The target is a HEPN domain-containing protein from Anaerolineae.

Target sequence: MKESSLLDRIRLELDQAHLYRTRGKEGRARVCARRAAGWAVAVFRQERSGAETHPNAYHQLRWFRKLEDMPIELRKAANRLTTHVTPSHDLPYHEDPLEDAEMIVHALLNELKCG

Starting binder sequence: HMTAEELAREFERQRERFRRMSPEEKRAFIRRMYRQVEENEINLDMLPDELQMLLEAYNDDKPETED

Predicted complex (target, then binder):
Amino acid sequence: MKESSLLDRIRLELDQAHLYRTRGKEGRARVCARRAAGWAVAVFRQERSGAETHPNAYHQLRWFRKLEDMPIELRKAANRLTTHVTPSHDLPYHEDPLEDAEMIVHALLNELKCG
Amino acid sequence: HMTAEELAREFERQRERFRRMSPEEKRAFIRRMYRQVEENEINLDMLPDELQMLLEAYNDDKPETED
């Protein structure tokens, strides 16, 4: 998949996340947000090192949250997006997953600056 | 009992059956998967995206009448 295709995918996932939110589907919205951030990490990872791209957003964010040279706020956002959700527990944080995903997407696409 | 790999394989084998399940059967299937995730601390990155969506969306459609 070409880089411009991935950027289109990121946009579509964020749009879908907001659409689900307007319909009260917060769980679905969070999954779409995680997917958008995961694709942003995949693009960043591919451009930075040519590393293999994994389609699973959870896998990408797990890798990203371990990068000690990234700002702590981005690593925290990735950690929140990959936190397990169970039927007996609400999310253990109040931060908005859509805002977390957008923070990661914007930061990583800025870092790419066609370097 | 189930690992993340076993859960993913079971979902893939049952994908067509899952789509034909009644709403109640679907809820029971998803409830069982949630329990496996919680009890076994299953790593979500081993699960297909479709299953991740089903697990995360469980509360979107959960009826409030069940407490």

All structures and binding outcomes here are computed predictions, with no affinity measurements behind them.

The first mutant carries Asp49→Gln, in the binder's third helix. The starting design has no reliable docked position, so Asp49 has no contacts to assign. The mutant underperforms in silico, and the starting design remains the running best. It is no more securely placed with glutamine, leaving no contacts to explain the difference.

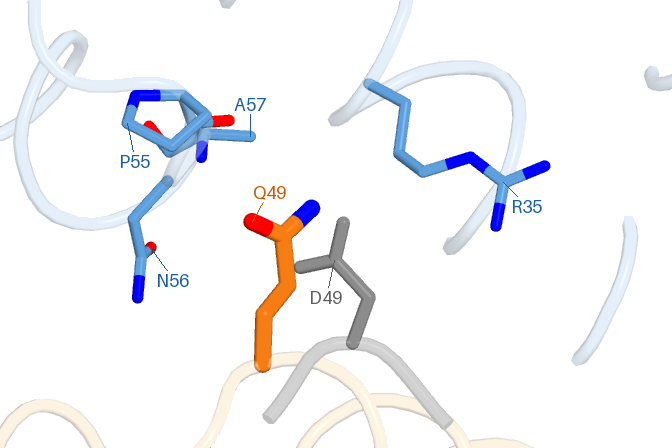
Asp49→Gln near target Arg35, Pro55, Asn56 and Ala57, with the old side chain gray, the new one orange and the target's residues blue. In every panel, a dashed line is a polar contact in that particular model; only those that persist from model to model count as bonds in the text.

Met46→Glu + Glu56→Ala alters the loop before the binder's third helix and the helix itself. Neither original residue has a known partner. This mutant is predicted to bind far more tightly and becomes the running best. The binder now adopts a defined pose, with Glu46 against target Tyr58 and Ala56 against target Gly27 and Arg28. Because glycine has no side chain, a small alanine may let the helix approach the target's backbone closely, although the gain belongs to the two replacements together.

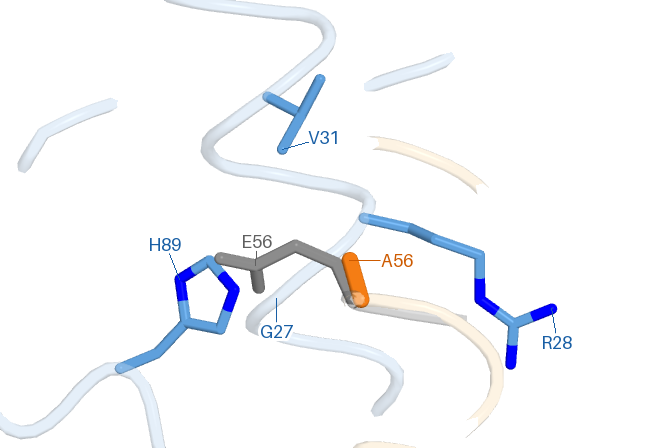
Glu56→Ala with target Gly27, Arg28, Val31 and His89, the two designs superposed.

Glu41→Gly + Leu44→Val falls within the same binder loop, where Glu41 grazes target His84 and Leu44 rests on target Pro87. The pair is expected to help, and both replacements are carried forward. The backbone of Gly41 hydrogen-bonds to His84. Val44 keeps the Pro87 contact, packs against target Val85 and forms a backbone-to-backbone hydrogen bond with it. A flexible glycine and a shorter, β-branched side chain plausibly let the two loops lie closer together.

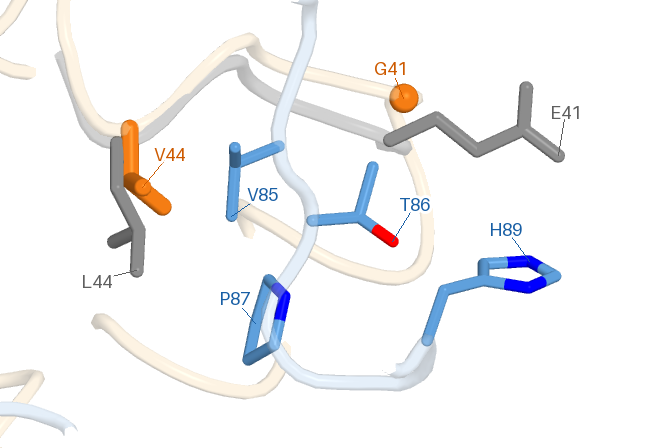
Leu44→Val and Glu41→Gly with target Val85, Thr86, Pro87 and His89.

Val44→Leu + Ala56→Glu restores two starting residues, replacing the valine that meets target Val85 and Pro87 and the alanine that meets target Gly27 and Arg28. The mutant is expected to be a much weaker binder and is set aside. It can no longer be placed reliably on the target. Leu44 was compatible with a defined pose earlier, so suspicion falls mainly on Glu56, which may be too long for its site despite the arginine nearby.

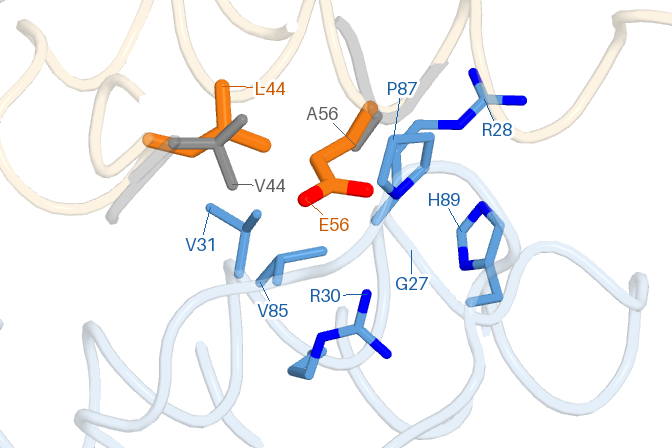
Ala56→Glu and Val44→Leu with target Gly27, Arg28, Val31, Val85 and Pro87.

In the binder's third helix, Asp49→Glu + Ala57→Val lengthens a residue touching target Arg35 and enlarges one touching target Arg28. Predicted binding is essentially unchanged, so the running best stands. Both contacts survive, and Glu49 adds a hydrogen bond to the backbone of target Ala57. Elsewhere, binder Val44 no longer packs against target Val85, and binder Gln52 leaves target Val31. The gain and the losses may simply cancel.

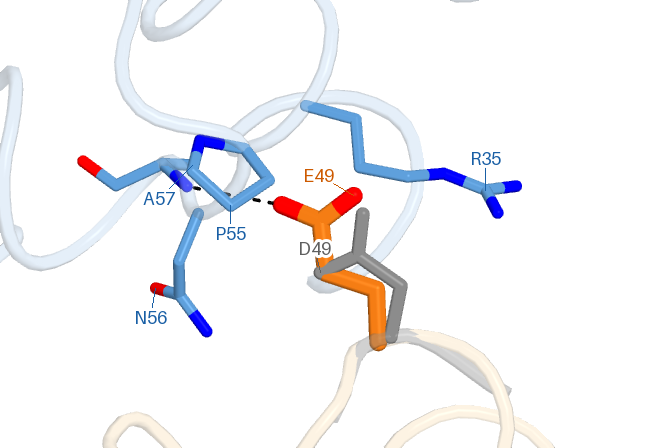
Asp49→Glu with target Arg35, Pro55, Asn56 and Ala57.

Glu46→Tyr + Ala56→Arg puts an aromatic ring at the binder position facing target Tyr58 and a positive charge at the one facing target Gly27 and Arg28. This mutant underperforms badly in silico and is discarded. No dependable pose remains. Arginine would bring bulk and like charge next to Arg28, a likely source of trouble, though the tyrosine could also contribute.

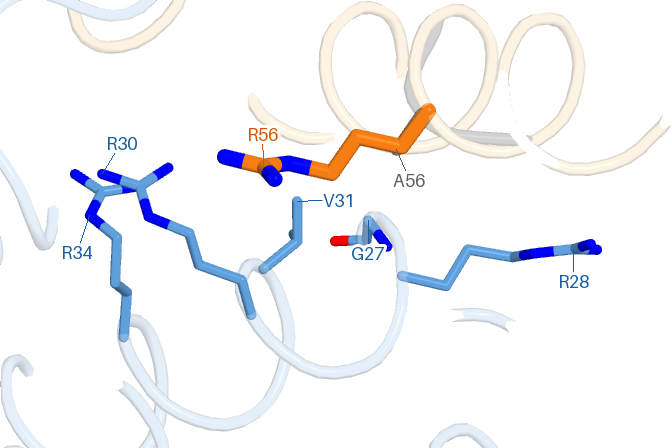
Ala56→Arg with target Gly27, Arg28, Arg30, Val31 and Arg34, the two designs superposed.

Val37→Tyr is a single replacement in the binder's second helix, where the valine packs against target Pro87. It is expected to hurt and is not kept. The tyrosine finds no lasting partner. Binder Asn43 and Val44 both lose their hydrogen bonds to the backbone of target Val85, and Val44 also loses its packing there. New contacts, a hydrogen bond from binder Asn59 to the Pro87 backbone and packing of binder Asp60 on target Gly27, evidently do not compensate. The large ring seems to disturb the neighboring loop.

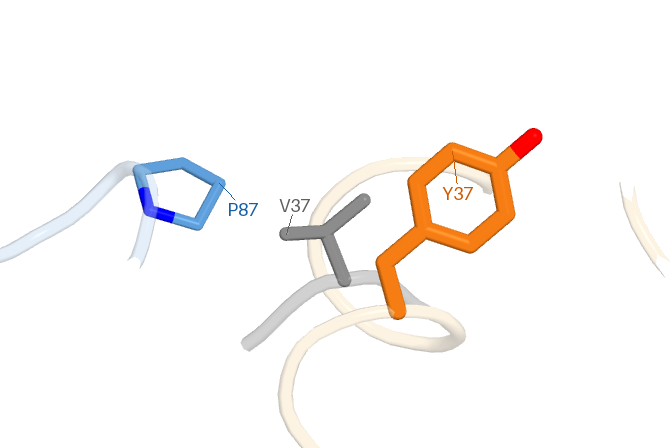
Val37→Tyr beside target Pro87.

Val37→Leu changes the same Pro87 contact while keeping the side chain aliphatic. The mutant is predicted to bind more weakly, and valine stays. Leucine also fails to hold on to the target, and the same Asn43 and Val44 contacts with target Val85 disappear, although binder Met53 now reaches target Tyr20 and binder Asp60 packs on target Gly27. Two different larger residues causing the same losses suggests that size is the difficulty at position 37.

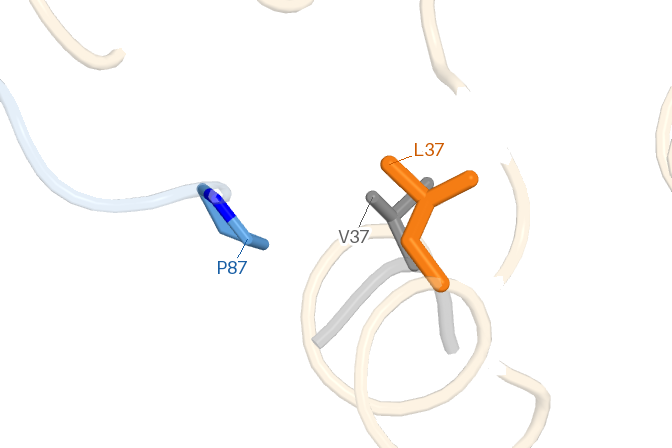
Val37→Leu beside target Pro87.

Asp45→Leu removes a charge from the binder's loop. The aspartate forms salt bridges with target Arg30 and Arg34 and lies against Arg34 and target Tyr58. This mutant outperforms the running best in silico and takes its place. Leucine retains the packing on Arg34 and Tyr58 and extends it to target Thr82 and Val85, while the salt bridges go, as does a hydrogen bond from binder Gln52 to Arg34. Burying a carboxylate costs it favorable interactions with water, so nonpolar packing is probably worth more here than charge pairing.

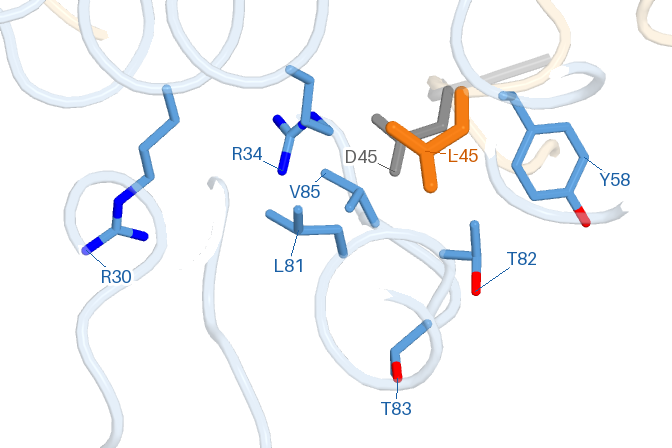
Asp45→Leu with target Arg30, Arg34, Tyr58, Thr82 and Val85.

Glu46→Gln + Gln52→Phe neutralizes the binder's loop residue on target Tyr58 and makes its helical residue on target Val31 aromatic. Much weaker binding is predicted, and neither replacement is retained. The model can no longer settle on a pose. Phenylalanine may crowd the surface around Val31, or the charge at position 46 may matter near so many target arginines; this mutant cannot distinguish the two.

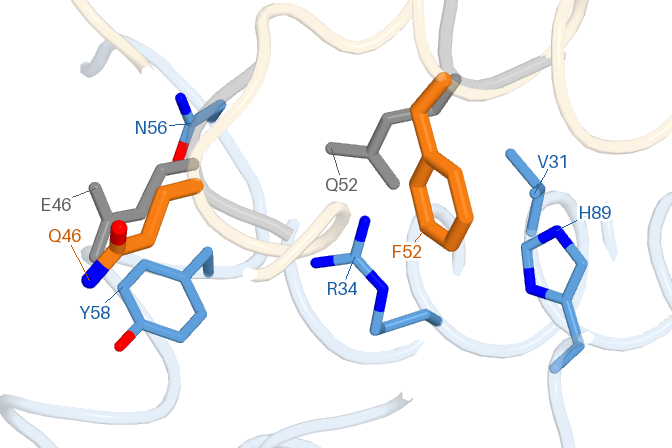
Gln52→Phe and Glu46→Gln with target Val31, Arg34, Asn56, Tyr58 and His89.

Glu39→Arg + Asn59→Glu combines a second-helix position that has no persistent target contact with a third-helix position touching target Ser88. The mutant performs about equally in silico, leaving the running best as it is. Arg39 likewise stays clear of the target, while Glu59 keeps Ser88 and also reaches target His89. An additional contact does not necessarily improve the prediction.

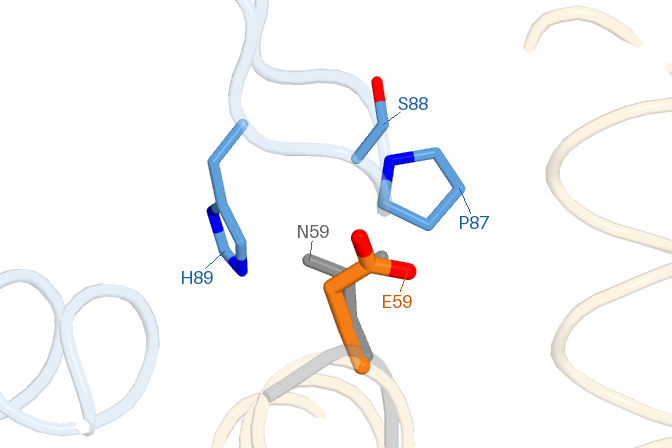
Asn59→Glu with target Pro87, Ser88 and His89.

Val37→Ala + Asp49→Glu shrinks the binder residue on target Pro87 and lengthens the one on target Arg35. The result is expected to be a stronger binder and becomes the running best. Ala37 only brushes Pro87, while Glu49 keeps Arg35 and again hydrogen-bonds to the backbone of target Ala57, this time with no losses elsewhere. Extra reach at 49 and extra room at 37 are both plausible benefits. Glu49 previously appeared with a different partner and without Leu45, so neither replacement can claim the gain alone.

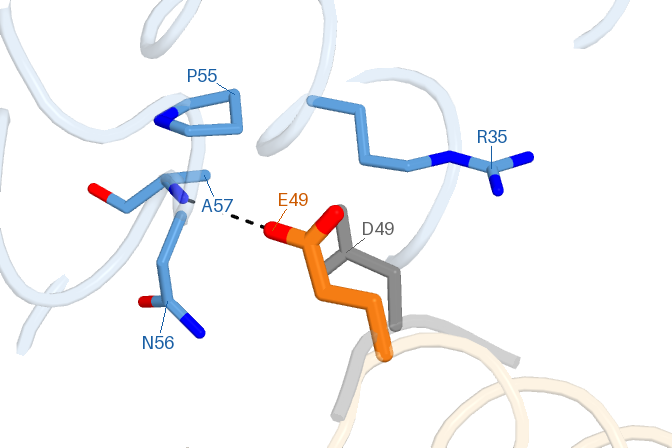
Asp49→Glu with target Arg35, Pro55, Asn56 and Ala57.

Glu46→Asp + Asp61→Gly shortens the binder's acid on target Tyr58 and removes a third-helix side chain that forms salt bridges with target Lys25 and Arg28. The combination is expected to hurt and is dropped. Asp46 still packs against Tyr58, but Gly61 makes no steady contact. The missing salt bridges are the likeliest cause, and glycine may also loosen the helix.

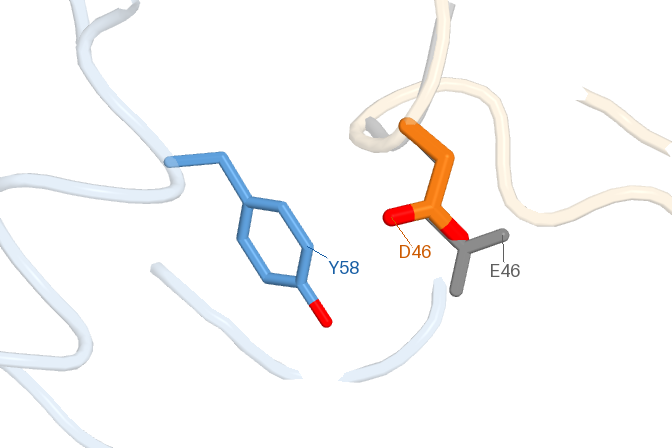
Glu46→Asp beside target Tyr58.

Ala57→Val + Asp60→Asn changes two binder residues that meet target Arg28. Ala57 packs against it, while Asp60 forms a salt bridge with it, touches target Lys25 and hydrogen-bonds to the backbone of target Gly27 and Arg28. The mutant is predicted to bind far more weakly and is not adopted. Its placement on the target becomes uncertain. Since an earlier mutant accommodated Val57, the lost charge at 60 is the stronger suspect: asparagine has a similar shape but cannot form a salt bridge.

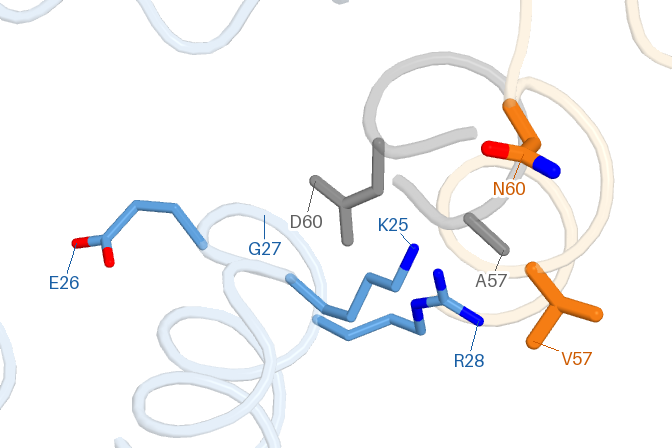
Asp60→Asn and Ala57→Val with target Lys25, Glu26, Gly27 and Arg28, the two designs superposed.

Asp60→Glu keeps the charge of this binder residue, which engages target Lys25, Gly27 and Arg28, and adds one methylene group. The mutant underperforms in silico, so aspartate is retained. Glu60 packs against Gly27 and pairs with target Arg30, giving up the Lys25 contact, the Arg28 salt bridge and both backbone hydrogen bonds. Binder Asn59 also stops packing on target Ser88. The site appears to need the carboxylate at precisely the reach of aspartate.

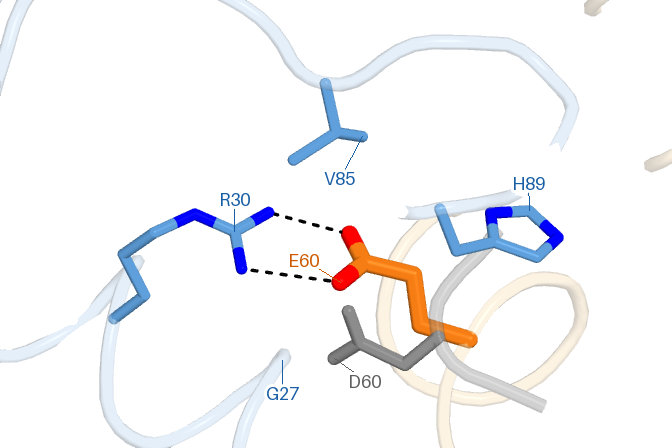
Asp60→Glu with target Gly27, Arg30, Val85 and His89, the two designs superposed.

Ala56→Gln + Asp61→Asn enlarges the binder residue on target Gly27 and Arg28 and neutralizes the one paired with target Lys25 and Arg28. A much weaker binder is expected, and the running best is unchanged. No convincing pose survives. Lost salt bridges may contribute, and glutamine joins glutamate and arginine as a long residue at 56 that accompanies loss of the pose. As the three differ in charge, crowding is the simplest shared explanation, though none is tested alone.

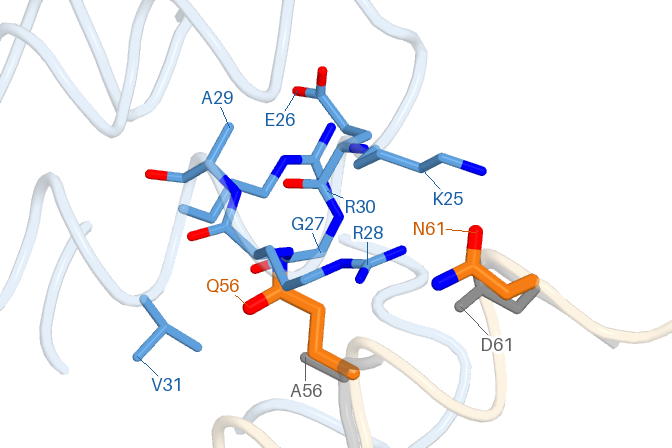
Ala56→Gln and Asp61→Asn with target Lys25, Gly27, Arg28, Arg30 and Val31, the two designs superposed.

The best design overall carries Val37→Ala + Glu41→Gly + Leu44→Val + Asp45→Leu + Met46→Glu + Asp49→Glu + Glu56→Ala. It has a well-defined modelled interface and is predicted to bind far more tightly than the starting design.

Final binder sequence: HMTAEELAREFERQRERFRRMSPEEKRAFIRRMYRQAEENGINVLELPEELQMLLAAYNDDKPETED

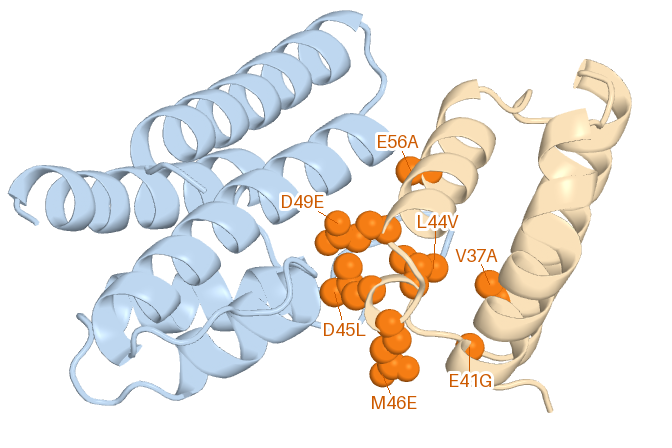
The final complex, with the target pale blue, the binder pale orange and the side chains that differ from the start as orange spheres.

Against the target's basic patch at Lys25 and Arg28, the predictions favor a closely fitted binder helix, with alanine at 56 beside Gly27, Met53 and Ala57 packed on Arg28, and aspartates at 60 and 61. Along the target loop from His84 to Ser88, they favor backbone hydrogen bonding through binder Gly41, Asn43, Val44 and Asn59, with binder Tyr34 and Val44 against Pro87 and a small residue at 37. Between these sites, they favor leucine at binder position 45 against target Arg34, Tyr58, Thr82 and Val85, with glutamates at 46 and 49 meeting target Tyr58 and Arg35.

The computed results argue against side chains larger than valine at binder position 37 and against lengthening Asp60. With less certainty, because the replacements come in pairs, they also disfavor long residues at 56, phenylalanine at 52 and removal of the negative charge at 46, 60 or 61.